Engineer: The target is the RRM domain of eukaryotic translation initiation factor 3 subunit B from Nicotiana tabacum: NILVVDNLPVVPKEKFEKLEGVVRKIYSQLGVIKEDGLWMPVDPETHKTLGYCFIEYNTPQEAELSKEKTHGYKLDRSHIFAVNMFDD

The starting antibody Fv, numbered sequentially along each chain, is: VH: EVQLVESGGGLVQPGGSLRLSCAASGFTFSDDLMSWVRQAPGKGPEWVANILGDGDLTHYVDSVKGRFTISRDNAKNSLYLQMNSLRAEDTAVYYCARRHEKYPDELYWGQGTLVTVSS VL: DIQMTQSPSSLSASVGDRVTVTCRASEFIDYKVNWYQQKPGKAPKVLIYAADELQSGVPSRFSGSGSGTDFTLTISSLQPEDFATYYCQQNLLFRWTFGQGTKLEIK

Structure prediction before any mutation:
Amino acid sequence: NILVVDNLPVVPKEKFEKLEGVVRKIYSQLGVIKEDGLWMPVDPETHKTLGYCFIEYNTPQEAELSKEKTHGYKLDRSHIFAVNMFDD
Amino acid sequence: EVQLVESGGGLVQPGGSLRLSCAASGFTFSDDLMSWVRQAPGKGPEWVANILGDGDLTHYVDSVKGRFTISRDNAKNSLYLQMNSLRAEDTAVYYCARRHEKYPDELYWGQGTLVTVSS
Amino acid sequence: DIQMTQSPSSLSASVGDRVTVTCRASEFIDYKVNWYQQKPGKAPKVLIYAADELQSGVPSRFSGSGSGTDFTLTISSLQPEDFATYYCQQNLLFRWTFGQGTKLEIK
């Protein structure tokens, strides 16, 4: 019940919360995200995001619906979401 | 050519019910997100509800939850809004709207149907 | 829900003037803003989508700019047919919200 959302913008530390907020606002419309279920890895040296995130829903059904409805979603001219199920 | 034709509006007393319909043509109805958007006299538009192409997900603005039900019949290319327990503040022109589920930047509106809720 | 606040609420201008209308989102919405024109008795008509993309058939005197939370619609040289009410709308996935409108009147 975890998604990988790829092709996100790569943003510096100052914009992290803004990007995370947009991603959370979008994906919360598809299901209930678990407590601490959204995380966006950063480069430990630069503190920039790496262009992807993980989203864990309460149920596998929510995750599958979310993948179906958001894979190919056009965020902007440069970023079209690539969404896959995260296996183990 | 995309066409959206709303019907079913009229005058109704508070507490009453109406059912709005939208007949769609010119696109693959079952692939698109369909919505109802309303506009009260002298005010800006307000999104009311949406329903995804396969009907498996709906969303509503808080002020209509529990009173309005959006539905679609993909075999008839039709969108519906069942409105119960109507209030004066529901008075508005109701528009049928469609867009692509993943490229949401292109939105098509119908011409609207007037609902008046008055004693 | 994301609130969209337009400024000004009304505006008087002359044919040939350059006009700017602004819209602020209460949260970051990237480029997910549409702009609409509405004339009395008619449905809203899309002018701009994705903050700065001109809809097919819309005159080039209309333009949009901005990203994040602050967005602007500009009409470079007003024509008589441009007197109308203008709305912005956030379009971040499914739940839409609209600004309260800017009424553009002839001076």

Analyst: All structures and binding effects here are computed predictions, not experimental measurements.

Engineer: Could light p.Leu92Gly + p.Phe94Leu boost binding?

Analyst: No, predicted binding falls sharply. In CDR-L3, Leu92 packs against target Val22, Lys25 and Ile26, and Phe94 against target Gln29 and Leu30. The mutant has no reliable pose, perhaps because both smaller residues give up hydrophobic surface.

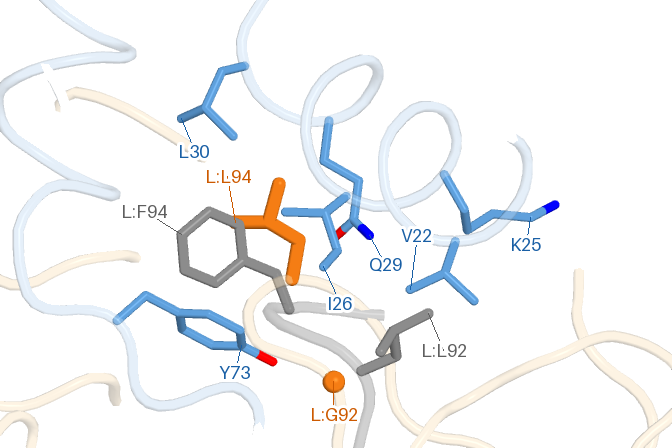
Light p.Leu92Gly + p.Phe94Leu overlaid on the earlier pose near target Val22, Ile26 and Gln29, with old side chains gray, new ones orange and target residues blue. In every panel, a dashed line is a polar contact in that particular model; the text counts only contacts that most of the models share.

Engineer: Is light p.Lys32Phe + p.Leu92Tyr favourable or unfavourable?

Analyst: Strongly unfavourable in the model, again without a trustworthy pose. Lys32 in CDR-L1 lies against target Tyr73 and Leu75 and hydrogen-bonds to the target Lys74 backbone. Phenylalanine cannot make that side-chain bond, and tyrosine may crowd position 92.

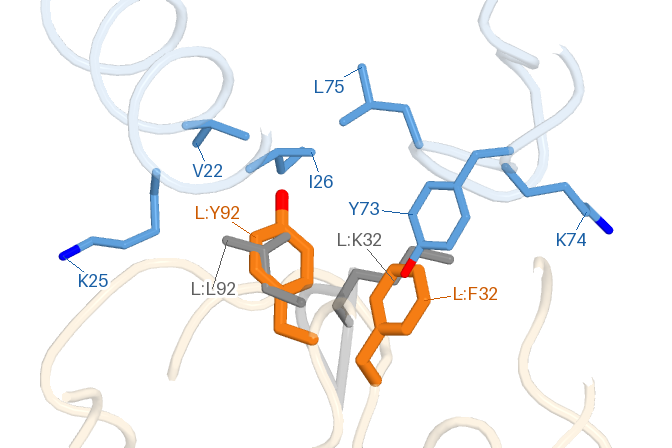
Light p.Lys32Phe + p.Leu92Tyr near target Val22, Ile26, Tyr73 and Leu75.

Engineer: Tell me whether heavy p.Leu52Tyr + light p.Tyr31Glu affects binding.

Analyst: It seems to: predicted binding improves, making this the template. Heavy Tyr52 in CDR-H2 rests on target Lys69, as leucine does. Light Tyr31 only grazes target Asp76, and glutamate finds no stable partner. These contacts don't explain the gain.

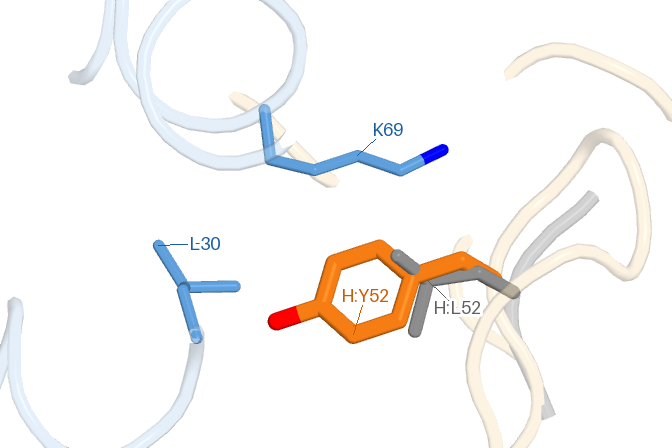
Heavy p.Leu52Tyr near target Leu30 and Lys69.

Engineer: How does heavy p.Tyr52Glu + light p.Glu27Asp affect recognition?

Analyst: Predicted recognition suffers. Heavy Glu52 adds a salt bridge to target Lys69, and light Asp27 keeps the one to target Lys25. However, heavy Lys102 in CDR-H3 loses backbone bonds to target Glu68 and Lys74, which may outweigh the new charge pair.

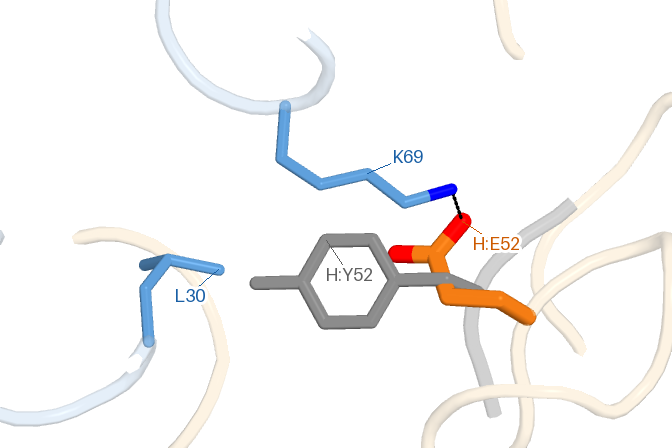
Heavy p.Tyr52Glu near target Leu30 and Lys69.

Engineer: Could heavy p.Tyr52Asp + p.Leu57Val + light p.Asp52Ala strengthen binding?

Analyst: No, binding is expected to weaken greatly, and no dependable pose emerges. In the template, heavy Tyr52 and Leu57 touch target Lys69 and Leu65, while light Asp52 pairs with target Arg77. Shortening the first two and removing that charge could each contribute.

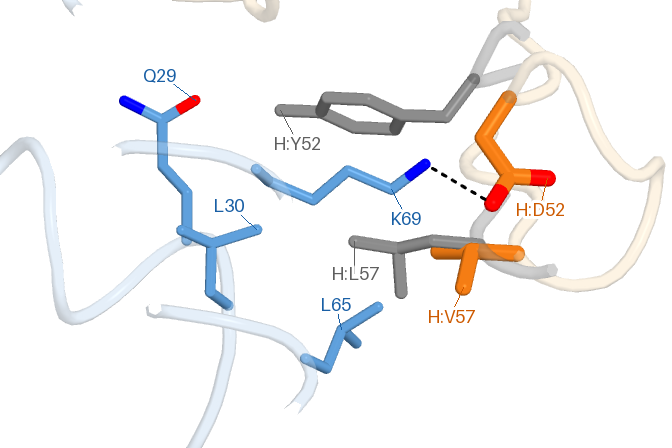
Heavy p.Tyr52Asp + p.Leu57Val near target Leu30, Leu65 and Lys69.

Engineer: State whether heavy p.Glu101Asp + light p.Phe28Leu is favourable.

Analyst: It is predicted to be very unfavourable, with no credible pose. Heavy Glu101 only brushes target Lys69 and Tyr73, whereas light Phe28 covers target Lys18 and Val22. Losing the ring may matter, but neither mutation is isolated.

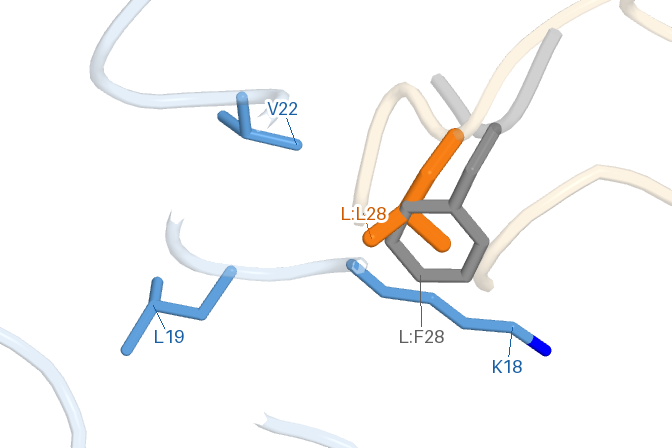
Light p.Phe28Leu near target Lys18, Leu19 and Val22.

Engineer: Does heavy p.Lys102Asn + light p.Phe28Leu + p.Leu93Ile affect binding?

Analyst: It seems to: modelled binding weakens greatly. Heavy Lys102 bonds to the backbone of target Glu68, Lys69, His71 and Lys74, while asparagine holds no lasting contact, perhaps lacking the reach. Light Leu28 keeps target Lys18 but loses Val22. Light Ile93 preserves packing on target Lys25 and Gln29.

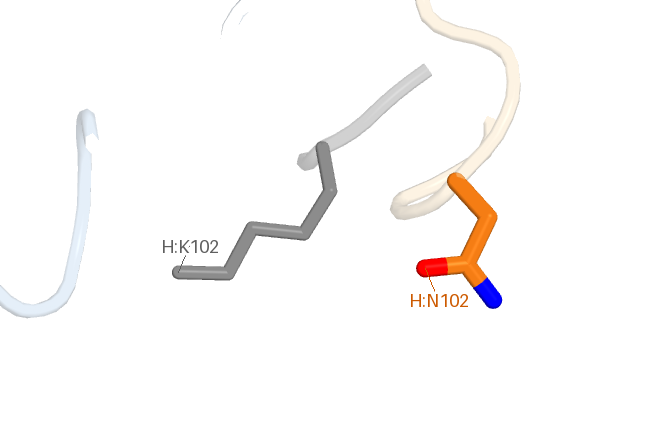
Heavy p.Lys102Asn, with the old binder overlaid on the new pose and no target residue close enough to draw.

Engineer: Help me understand the effect of heavy p.Lys102Tyr + light p.Glu53Asp.

Analyst: Predicted recognition suffers badly. Light Asp53 retains the salt bridge to target Arg77, but heavy Tyr102 disengages, and neighbouring Tyr103 and Pro104 leave target Lys74 and Tyr73. This pose apparently relies on lysine's flexible chain and backbone-binding amine.

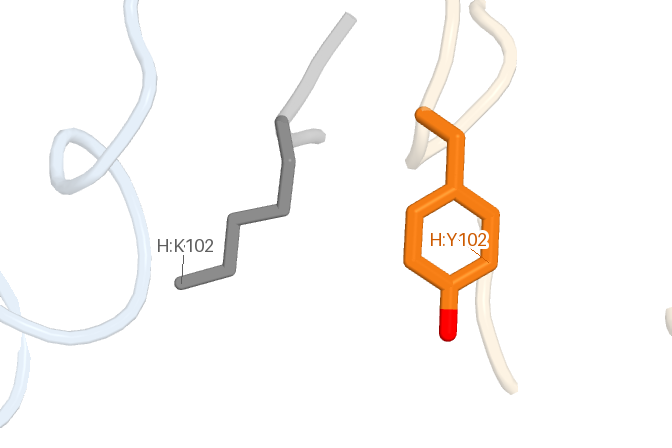
Heavy p.Lys102Tyr, with the old binder overlaid on the new pose and no target residue within drawing range.

Engineer: Could heavy p.Asp54Lys + light p.Phe94Tyr boost binding?

Analyst: Yes, it is predicted to, and this becomes the template. Heavy Asp54 pairs with target Lys69 but sits near the like charge of target Glu68. Lysine instead packs against Glu68 and forms a salt bridge, plausibly relieving repulsion. Light Tyr94 keeps the packing and backbone bond with target Gln29, and may also contribute.

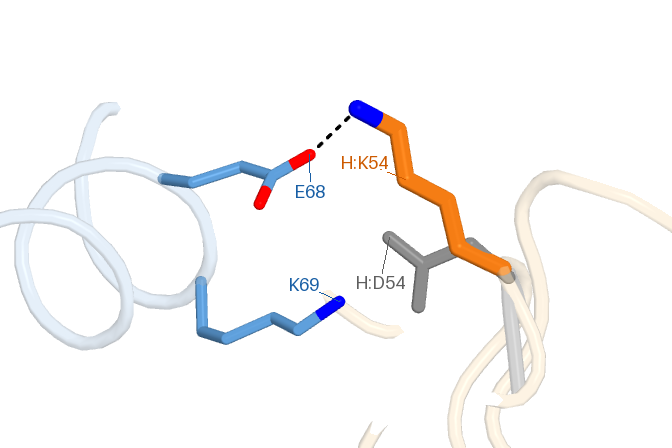
Heavy p.Asp54Lys near target Glu68 and Lys69.

Engineer: Is heavy p.Tyr52Ile + light p.Asp30Tyr + p.Leu93Ile favourable or unfavourable?

Analyst: Favourable, by prediction, so all three enter the template. Light position 30 trades an acid near target Asp76 for a ring against target Val22 and Leu75, which should suit those hydrophobic residues. Light Ile93 adds target Ile26 to its contacts, and heavy Ile52 stays on target Lys69. The pose shifts: heavy Leu57 reaches target Leu30, and heavy Lys54 leaves target Glu68. The credit can't be divided.

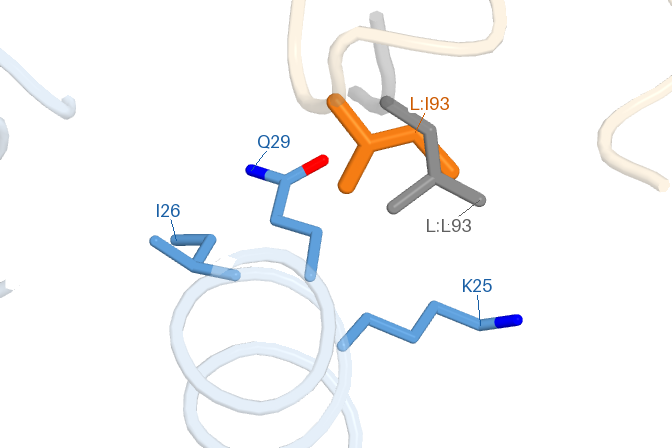
Light p.Leu93Ile near target Lys25, Ile26 and Gln29.

Engineer: Tell me whether heavy p.Ile52Gly + light p.Glu53Pro + p.Tyr94Lys affects binding.

Analyst: It seems to: predicted binding drops steeply. Heavy Gly52 has no side chain to rest on target Lys69. Light Pro53 forfeits the salt bridge that glutamate now makes with target Lys74. Light Lys94 holds target Gln29 but loses Leu30.

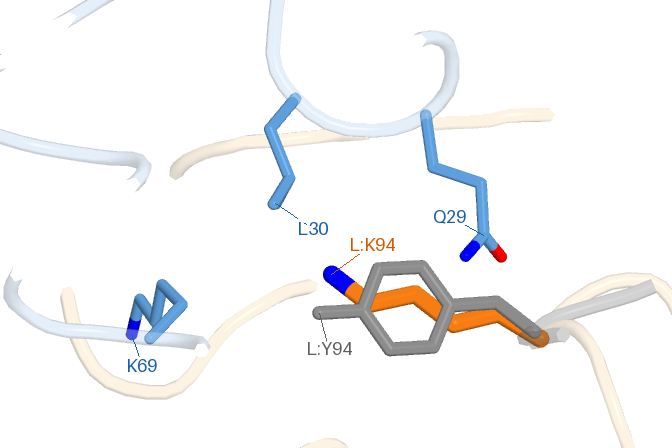
Light p.Tyr94Lys near target Gln29, Leu30 and Lys69.

Engineer: What does heavy p.Leu57Ile + light p.Ile93Leu do to recognition?

Analyst: Recognition is predicted to suffer. Heavy Ile57 adds target Leu65 to Leu30, and light Leu93 exchanges target Lys25 for Leu30 and Tyr73. Heavy Asp31 loses its backbone bond to target Lys69, but overall the contacts don't clearly account for the decline.

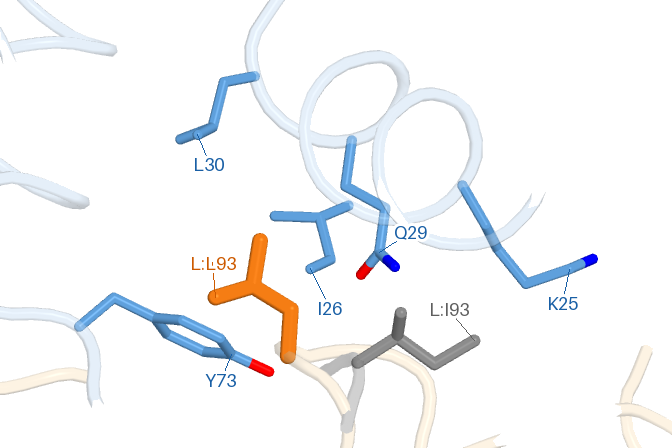
Light p.Ile93Leu near target Lys25, Ile26, Leu30 and Tyr73.

Engineer: Could light p.Glu31Tyr + p.Tyr94Gln improve binding?

Analyst: No, it is predicted to reduce binding greatly. In the shifted pose, Glu31 forms a salt bridge with target Arg77 and bonds to the target backbone there and at Leu75. Tyrosine offers only packing. Gln94 keeps target Gln29 but loses Leu30, so both mutations may cost something.

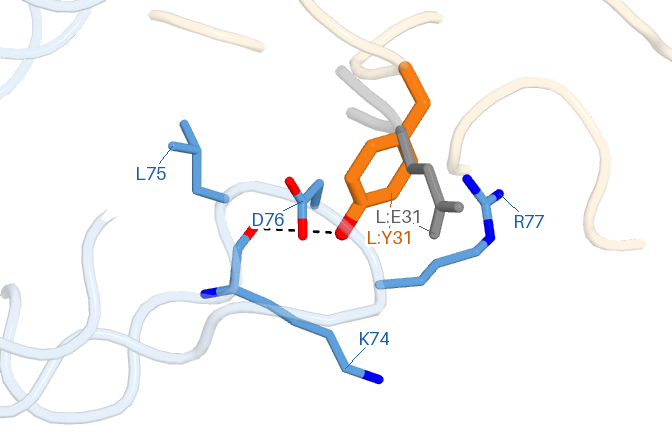
Light p.Glu31Tyr near target Leu75, Asp76 and Arg77.

Engineer: State whether heavy p.Leu57Ser + p.Lys102Leu is favourable.

Analyst: Unfavourable, the model suggests. Small, polar Ser57 gives up target Leu30, and nearby heavy His59 releases target Gln29. Lys102 now only skims target Glu68 and His71, so leucine's lack of contact probably costs little there.

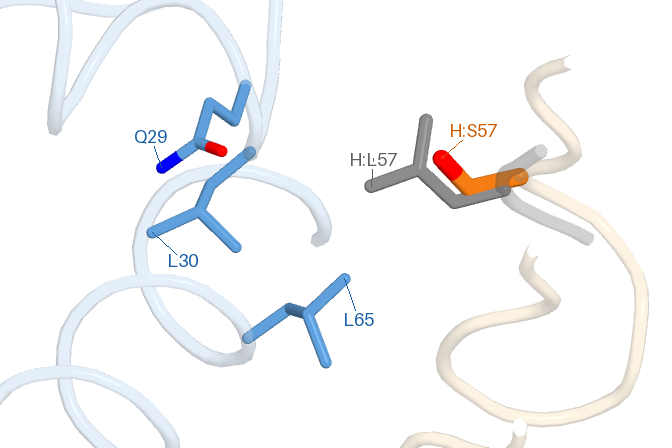
Heavy p.Leu57Ser near target Gln29, Leu30 and Leu65.

Engineer: Does heavy p.His59Phe + light p.Ile93Leu + p.Tyr94Arg affect binding?

Analyst: It seems to: computed binding is far weaker. Heavy Phe59 cannot make histidine's hydrogen bond to the target Gln29 backbone. Light Leu93 loses target Ile26, light Arg94 loses target Leu30, and light Glu31 parts from target Arg77.

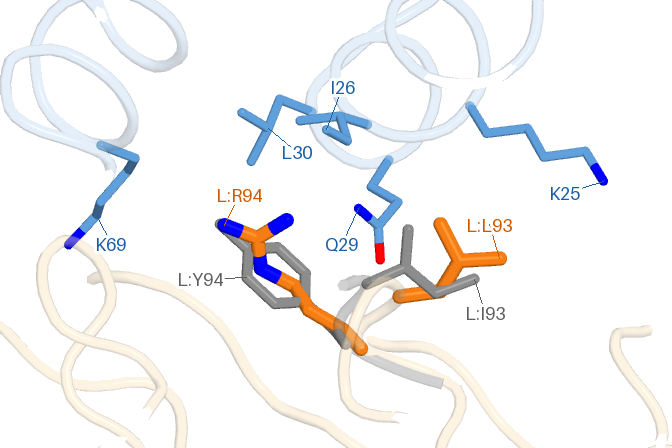
Light p.Ile93Leu + p.Tyr94Arg near target Ile26, Gln29 and Leu30.

Engineer: Which design comes out best?

Analyst: The current template, predicted to bind far better than the start, with a confidently modelled interface. It carries heavy p.Leu52Ile + p.Asp54Lys and light p.Asp30Tyr + p.Tyr31Glu + p.Leu93Ile + p.Phe94Tyr: VH: EVQLVESGGGLVQPGGSLRLSCAASGFTFSDDLMSWVRQAPGKGPEWVANIIGKGDLTHYVDSVKGRFTISRDNAKNSLYLQMNSLRAEDTAVYYCARRHEKYPDELYWGQGTLVTVSS VL: DIQMTQSPSSLSASVGDRVTVTCRASEFIYEKVNWYQQKPGKAPKVLIYAADELQSGVPSRFSGSGSGTDFTLTISSLQPEDFATYYCQQNLIYRWTFGQGTKLEIK

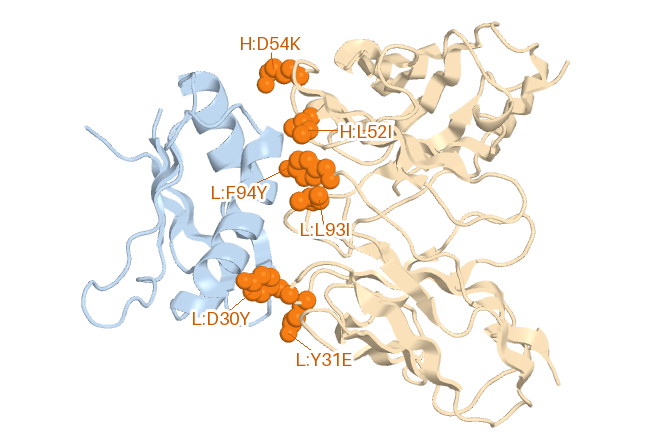
The final complex, with the target pale blue, the binder pale orange and side chains that differ from the start as orange spheres.

Engineer: What does this target want from a binder?

Analyst: The predictions favour hydrophobic cover for the target helix from Lys18 to Leu30: aromatics at light 28, 30 and 94, leucine at light 92 and heavy 57, and isoleucine at light 93. They also favour an uncharged, sizeable heavy 52 against target Lys69. Around that packing, acids at light 27, 31, 52 and 53 and heavy 101 meet target Lys25, Arg77, Lys74 and Lys69, while heavy His59 and light Lys32 bond to the target backbone. Heavy Lys102 appears important mainly before the pose shifts.

Since mutations always come in groups, these preferences are inferences. The predictions argue against shrinking the packing residues, putting lysine, arginine or glutamine at light 94, stripping the acids that face target Arg77, or placing acids beside target Glu68 and Asp76 at heavy 54 and light 30.